# Changing a minibinder against a Paenibacillus response regulator

The target, a LytR/AlgR family response regulator from Paenibacillus, possibly a single domain: MNVAICDDDINVANLIDDILSNMCVMEFSSDVFLSGGDLLRCLQSGSHYNIYLLDIEMPGQNGIEIASVIREQDRDAIIIFITDHKEYVYEVFEVLPFRFLRKPVTAQKLSRILLDAAAHIQVSKRLFFLPFPPSARSTLKCP

The starting minibinder: MSEARRRRLLRRLRELFRRLKEARRAGASSSEEAKRDQNTVFEIINTPEGQEVFLETQRVLYEQ

Computed backbone of the complex, before any changes:
Amino acid sequence: MNVAICDDDINVANLIDDILSNMCVMEFSSDVFLSGGDLLRCLQSGSHYNIYLLDIEMPGQNGIEIASVIREQDRDAIIIFITDHKEYVYEVFEVLPFRFLRKPVTAQKLSRILLDAAAHIQVSKRLFFLPFPPSARSTLKCP
Amino acid sequence: MSEARRRRLLRRLRELFRRLKEARRAGASSSEEAKRDQNTVFEIINTPEGQEVFLETQRVLYEQ
């Protein structure tokens, strides 16, 4: 699963990235973007992600605006907002997010939501009849 | 969560989103009532129960 993490706070971005790296049941490949502009440039170059973890309030670019661009290109993308800003609760549903979460996120909560997102992708995909990646079957060593 | 509690939560969320949509159409999104409704929705969708029903609520509102 390819994940984009977009948050201008490097401490938040690193926390999220560390949580993904430590998930044993599912393997996630992540890229970190410290600005919305960097993510948009990456998307314009043809990169696509299964899951987007977005902050809303960032210098220069609003996370909802970024989500709108993602939706124009990919109606199946999983968009998860992680933010302090409750005033956006109305605008957020217009881009059909998978979750809208309050900061701070815990490893327990984020891990659960990412597993739900991965399961949702596998059920919804055009590869509906194929099993999910073998890494979850043969290399699992978690307690 | 029980099915009855799930249905009540869905009904409550749908009503709150309907009110927020109406406030936006009327140019009243900054009103005291709209701000209270925004806070209530944010609190609900960040509970475990609210997260369980979030996609269903969103789908219903989007379909008319």

The site centres on the target's hydrophobic Val89, Tyr90, Phe93, Leu96, Pro97, Phe98 and Phe100, among charged residues including Lys86, Arg99 and Arg102. All structures and outcomes here are computed, and no binding has been measured.

Every change is made in the three-helix binder. Each mutant is compared with the reference, the best design so far.

## 1. Phenylalanine 54 to leucine

Phe54, on helix 3, rests against target Pro97, Phe98 and Arg99. Is this mutant expected to keep, gain or lose binding?

Prediction: Likely to lose a great deal. No reliable complex emerges. Leucine is hydrophobic but may be too small to replace the ring.

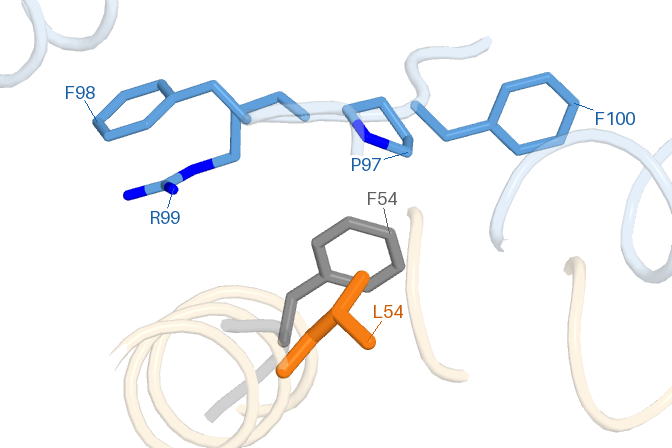
Phenylalanine 54 to leucine, overlaid on the reference pose by target Pro97 to Phe100, with the old side chain gray, the new orange and target residues blue. Each close-up shows one of several predicted models, with close polar atoms joined by dashes; the text counts only contacts that most of the models share.

## 2. Glutamine 51 to glutamate

Gln51, on helix 3, touches target Arg99. Does the binder become less sticky?

Prediction: No, stickier. Glu51 keeps that contact and forms salt bridges with target Lys109 and Arg112, so complementary charge probably explains the gain. This mutant becomes the reference.

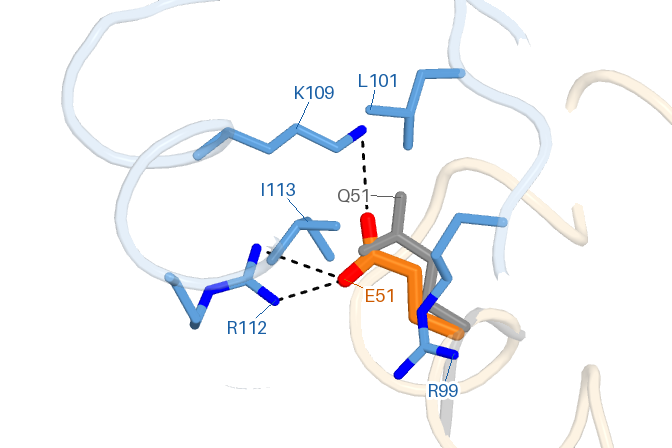
Glutamine 51 to glutamate, with target Arg99, Lys109 and Arg112.

## 3. Phenylalanine 54 to methionine

Phe54 now contacts target Phe93 and Pro97 through Phe100. Would methionine strengthen the grip?

Prediction: No, it weakens it. Met54 loses target Phe98 and Arg99, although binder Tyr62 reaches Phe93. Like leucine, methionine lacks the broad, flat face this patch seems to favor.

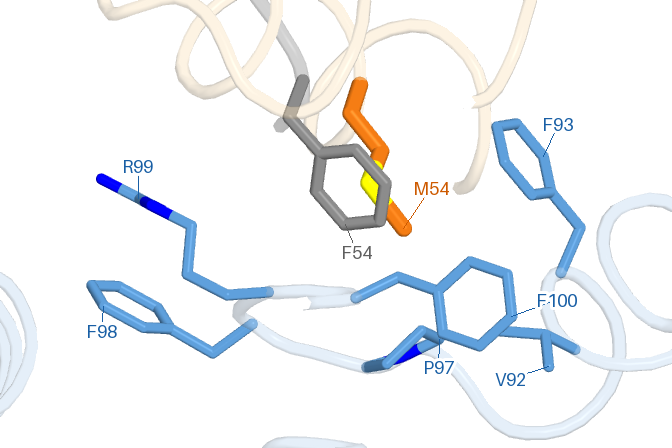
Phenylalanine 54 to methionine, with target Phe93 and Pro97 to Phe100.

## 4. Glutamine 38 to glutamate

Gln38, on helix 2, lies against target Glu87 and Val89. Does this mutant bind more tightly?

Prediction: No, about as tightly. Glu38 keeps both contacts and finds no salt bridge, while binder Thr57 leaves target Phe93. The reference stays.

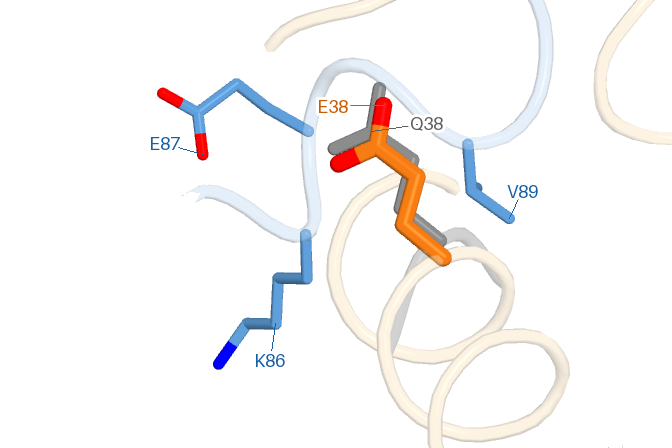
Glutamine 38 to glutamate, with target Glu87 and Val89.

## 5. Phenylalanine 42 to tryptophan

Phe42, on helix 2, sits against target Lys86, Phe100 and Arg102. Should we expect binding to hold, rise or fall?

Prediction: Likely to fall sharply. Trp42 adds target Asp84 and His85, and binder Arg24 pairs with Glu94, but binder Asn46 loses hydrogen bonds to Phe100 and Lys109. The larger ring may push the helix out of position.

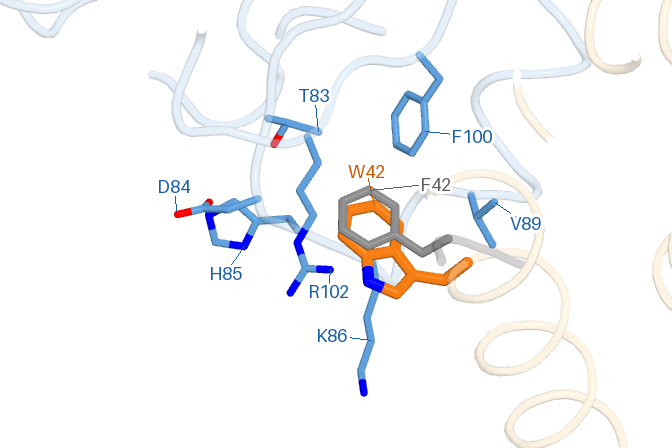
Phenylalanine 42 to tryptophan, with target Asp84 to Lys86, Phe100 and Arg102.

## 6. Phenylalanine 42 to leucine

With leucine facing target Lys86, Phe100 and Arg102 in place of Phe42, is the binder less sticky?

Prediction: Yes, far less, with no dependable placement on the target. Both larger and smaller side chains fare badly, suggesting a close fit to phenylalanine.

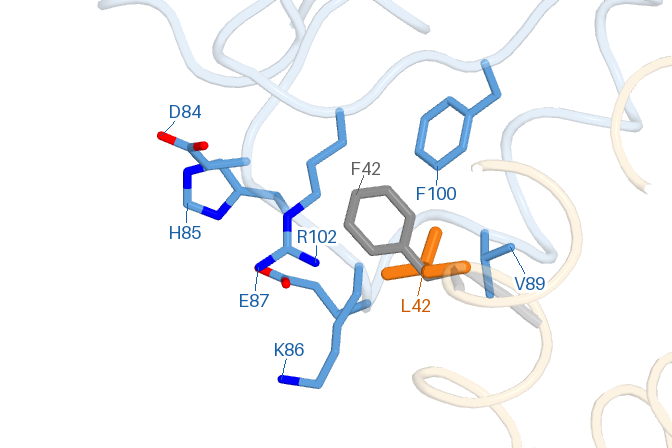
Phenylalanine 42 to leucine, overlaid on the reference pose by target Lys86, Phe100 and Arg102.

## 7. Leucine 61 to valine

Leu61, on helix 3, touches target Phe93. Would valine strengthen the grip?

Prediction: Yes, it strengthens binding. The shorter Val61 touches the same residue, so the contacts do not explain the gain. This becomes the reference.

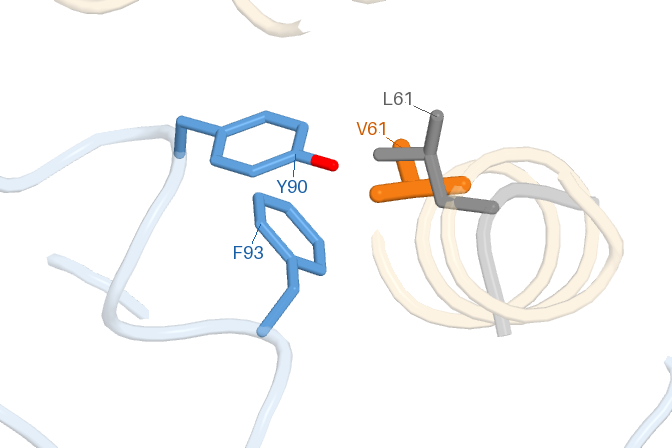
Leucine 61 to valine, with target Tyr90 and Phe93.

## 8. Arginine 6 to phenylalanine

Arg6, on helix 1, has no lasting contact with the target. Does this mutant bind more tightly?

Prediction: No, less tightly. Phe6 makes no lasting contact either, leaving the loss unexplained by the interface.

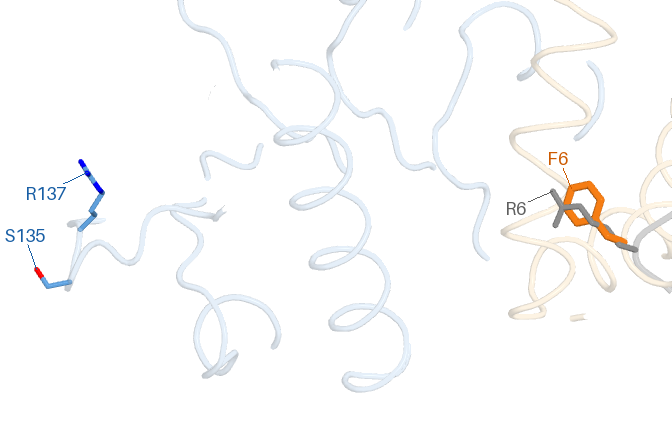
Arginine 6 to phenylalanine, with target Ser135 and Arg137.

## 9. Lysine 21 to arginine, asparagine 39 to glutamine, tyrosine 62 to phenylalanine

Lys21, Asn39 and Tyr62, one on each helix, touch target Tyr90, Lys86 and Leu96 respectively. Is binding kept, gained or lost?

Prediction: Likely gained. Arg21 and Gln39 keep their partners, while Phe62 shifts to target Tyr90, Phe93 and Glu94. Binder Glu63 takes over Leu96, binder Thr57 and Val61 leave Phe93, and binder Phe42 leaves Val89. Aromatic packing may help, but no single change can be credited. All three enter the reference.

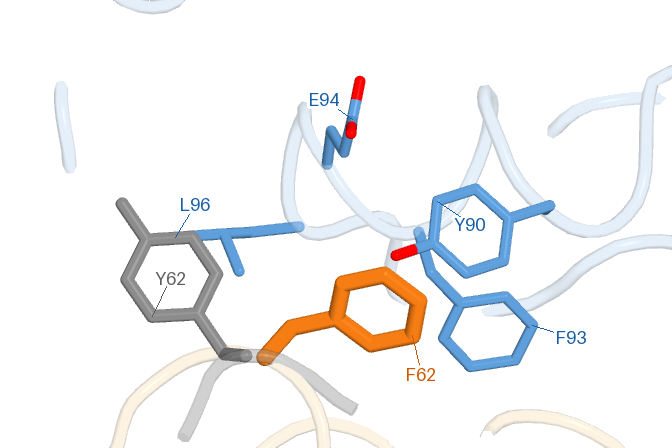
Tyrosine 62 to phenylalanine, with target Tyr90, Phe93, Glu94 and Leu96.

## 10. Glutamine 38 to lysine, phenylalanine 54 to methionine, leucine 55 to glutamine

Gln38 touches target Glu87 and Val89, Phe54 covers Phe93 and Pro97 through Phe100, and Leu55 meets Phe98. Does stickiness drop?

Prediction: Yes, greatly. Lys38 keeps its contacts, Met54 retains only Phe93, and Gln55 touches Arg99 and hydrogen-bonds to the Phe98 backbone. Binder Asn46 loses its bonds to the target's Phe100 and Arg102 backbone. Methionine is already unfavorable alone, but the blame may be shared.

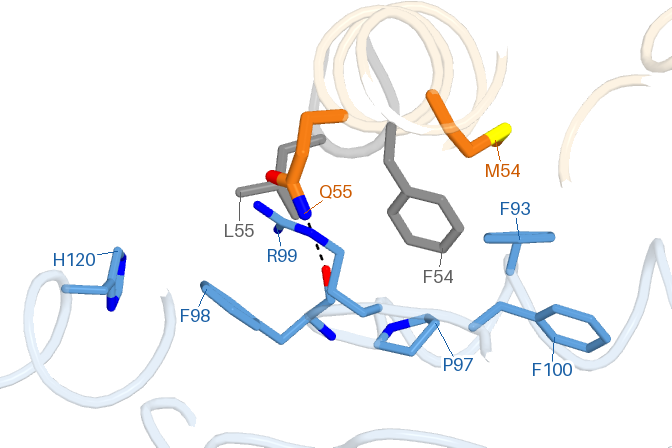
Phenylalanine 54 to methionine and leucine 55 to glutamine, with target Phe93 and Pro97 to Phe100.

## 11. Leucine 55 to glutamine

Leu55, on helix 3, leans on target Phe98. Would this change alone strengthen the grip?

Prediction: No, it greatly weakens it. Gln55 hydrogen-bonds to target Arg99 and the Phe98 backbone, while binder Asn46 loses bonds to Phe100 and Lys109. The new polar contacts apparently cannot replace leucine's fit.

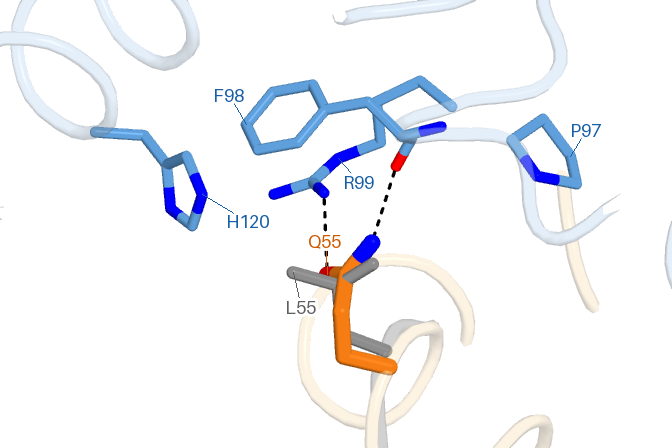
Leucine 55 to glutamine, with target Phe98 and Arg99.

## 12. Glutamate 43 to aspartate

Glu43, on helix 2, forms a salt bridge with target Arg102. Does the shorter acid give tighter binding?

Prediction: No, about the same. Asp43 keeps the bridge, suggesting that either length serves. The reference retains glutamate.

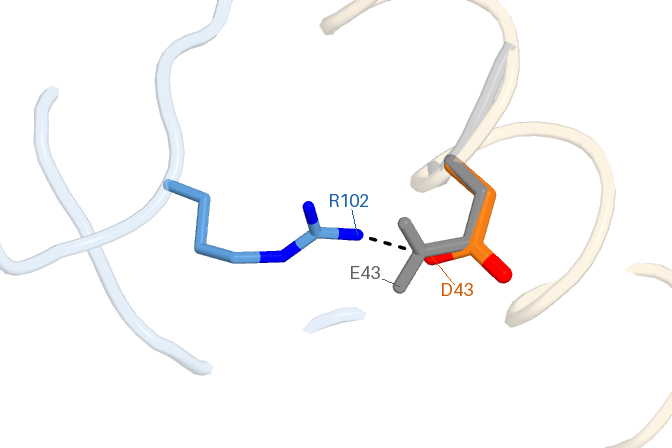
Glutamate 43 to aspartate, with target Arg102.

## 13. Leucine 55 to phenylalanine

An aromatic ring now replaces Leu55 beside target Phe98. Is binding kept, gained or lost?

Prediction: Likely a large loss. Phe55 still meets Phe98, and binder Arg24 adds target Glu91, so the contacts offer no clear cause. Taken with glutamine, this suggests that shape matters here as well as hydrophobicity.

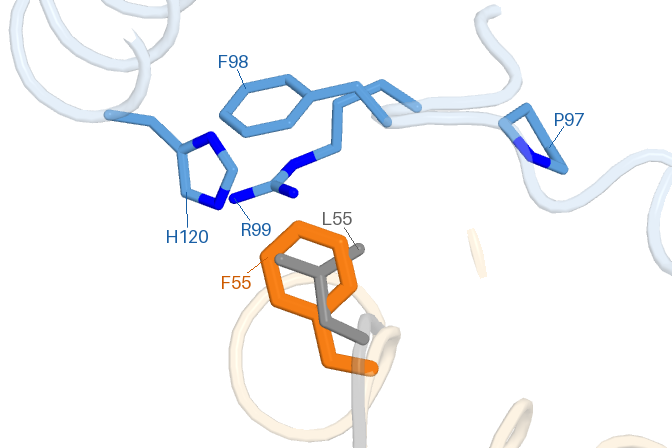
Leucine 55 to phenylalanine, with target Phe98 and Arg99.

## 14. Glutamate 43 to aspartate, phenylalanine 54 to methionine, leucine 55 to glutamine

Glu43 pairs with target Arg102, Phe54 spans Phe93 and Pro97 through Phe100, and Leu55 touches Phe98. Is this mutant less sticky?

Prediction: Yes, much less. Asp43 keeps its bridge, Met54 loses Phe100, and Gln55 hydrogen-bonds to Arg99 and the Pro97 and Phe98 backbone. Binder Asn46 loses a bond to target Lys109. The single mutants point to positions 54 and 55 as the probable causes.

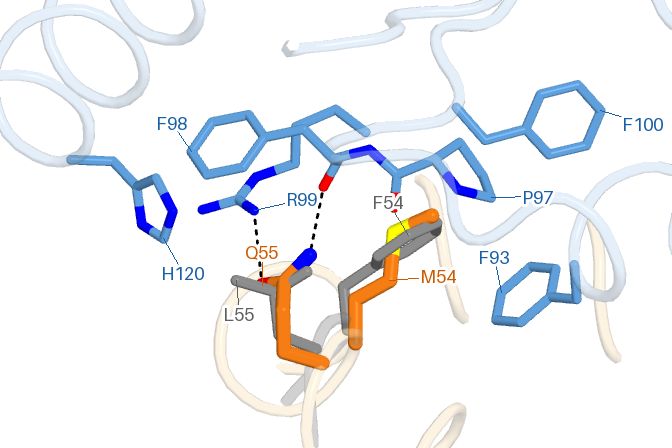
Phenylalanine 54 to methionine and leucine 55 to glutamine, with target Phe93 and Pro97 to Phe100.

## 15. Phenylalanine 54 to aspartate, glutamine 58 to leucine, glutamate 63 to phenylalanine

Phe54 covers the patch around target Pro97, Gln58 touches Phe93 and Leu96 and hydrogen-bonds to the Pro97 backbone, and Glu63 touches Leu96. Would these changes strengthen the grip?

Prediction: No, it becomes far weaker, with no trustworthy pose. Aspartate brings charge to a largely hydrophobic patch, and leucine's side chain cannot hydrogen-bond. Either may contribute.

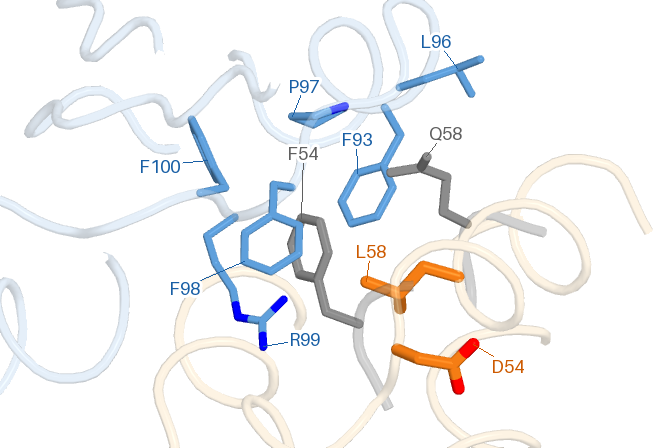
Phenylalanine 54 to aspartate and glutamine 58 to leucine, overlaid on the reference pose by target Phe93 and Leu96 to Phe100.

## 16. Phenylalanine 42 to glutamine, asparagine 46 to phenylalanine, glutamine 58 to glutamate

Phe42 contacts target Lys86, Phe100 and Arg102. Asn46 hydrogen-bonds to Lys109 and the Phe100 and Arg102 backbone, and Gln58 to the Pro97 backbone. Does this mutant bind more tightly?

Prediction: No, far less tightly, and no convincing complex forms. Losing a ring and two amide hydrogen-bond donors is a plausible cause, though their effects cannot be separated.

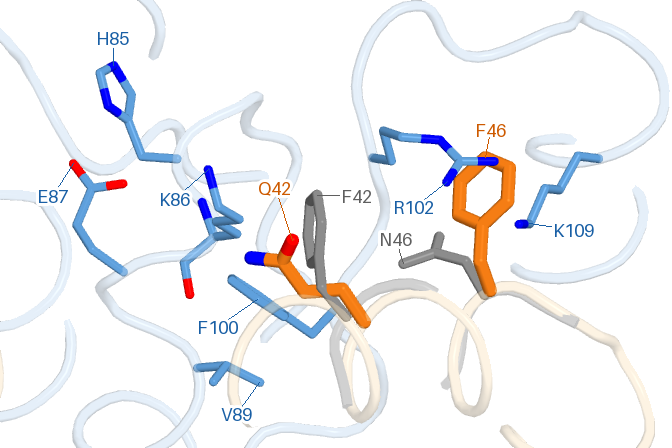
Phenylalanine 42 to glutamine and asparagine 46 to phenylalanine, overlaid on the reference pose by target Lys86, Phe100, Arg102 and Lys109.

## What this target wants

Mutant 9 is the best design, carrying Arg21, Gln39, Glu51, Val61 and Phe62. It has a confidently modelled interface and is predicted to bind far better than the start.

Its sequence: MSEARRRRLLRRLRELFRRLREARRAGASSSEEAKRDQQTVFEIINTPEGEEVFLETQRVVFEQ

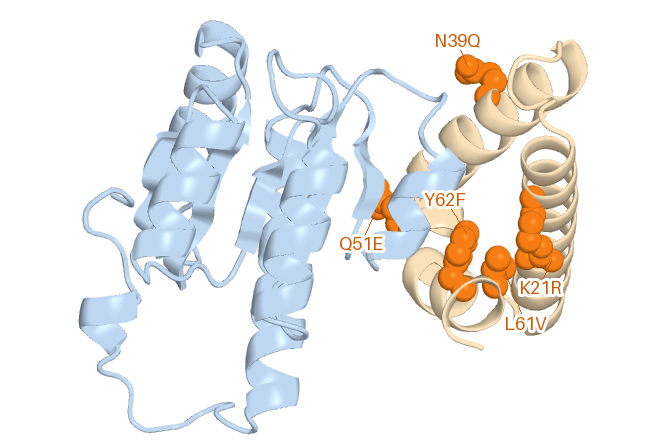
The final complex, with the target pale blue, the binder pale orange and the side chains that differ from the start as orange spheres.

The predictions favor three binder anchors: Phe42 against target Lys86, Phe100 and Arg102, Phe54 across Phe93 and Pro97 through Phe100, and Leu55 on Phe98. Binder Asn46 and Gln58 supply hydrogen bonds to the target backbone, so their amides look worth keeping, although neither is changed alone.

They also favor glutamate at binder position 51, facing target Lys109 and Arg112, and valine at 61. Either acid serves at 43, opposite target Arg102. Binder Arg21, Gln39 and Phe62 are supported only as a group.

They disfavor resizing the anchors, trading their packing for polar contacts, and replacing binder Arg6 with phenylalanine. On this target, added contacts do not by themselves mean stronger predicted binding.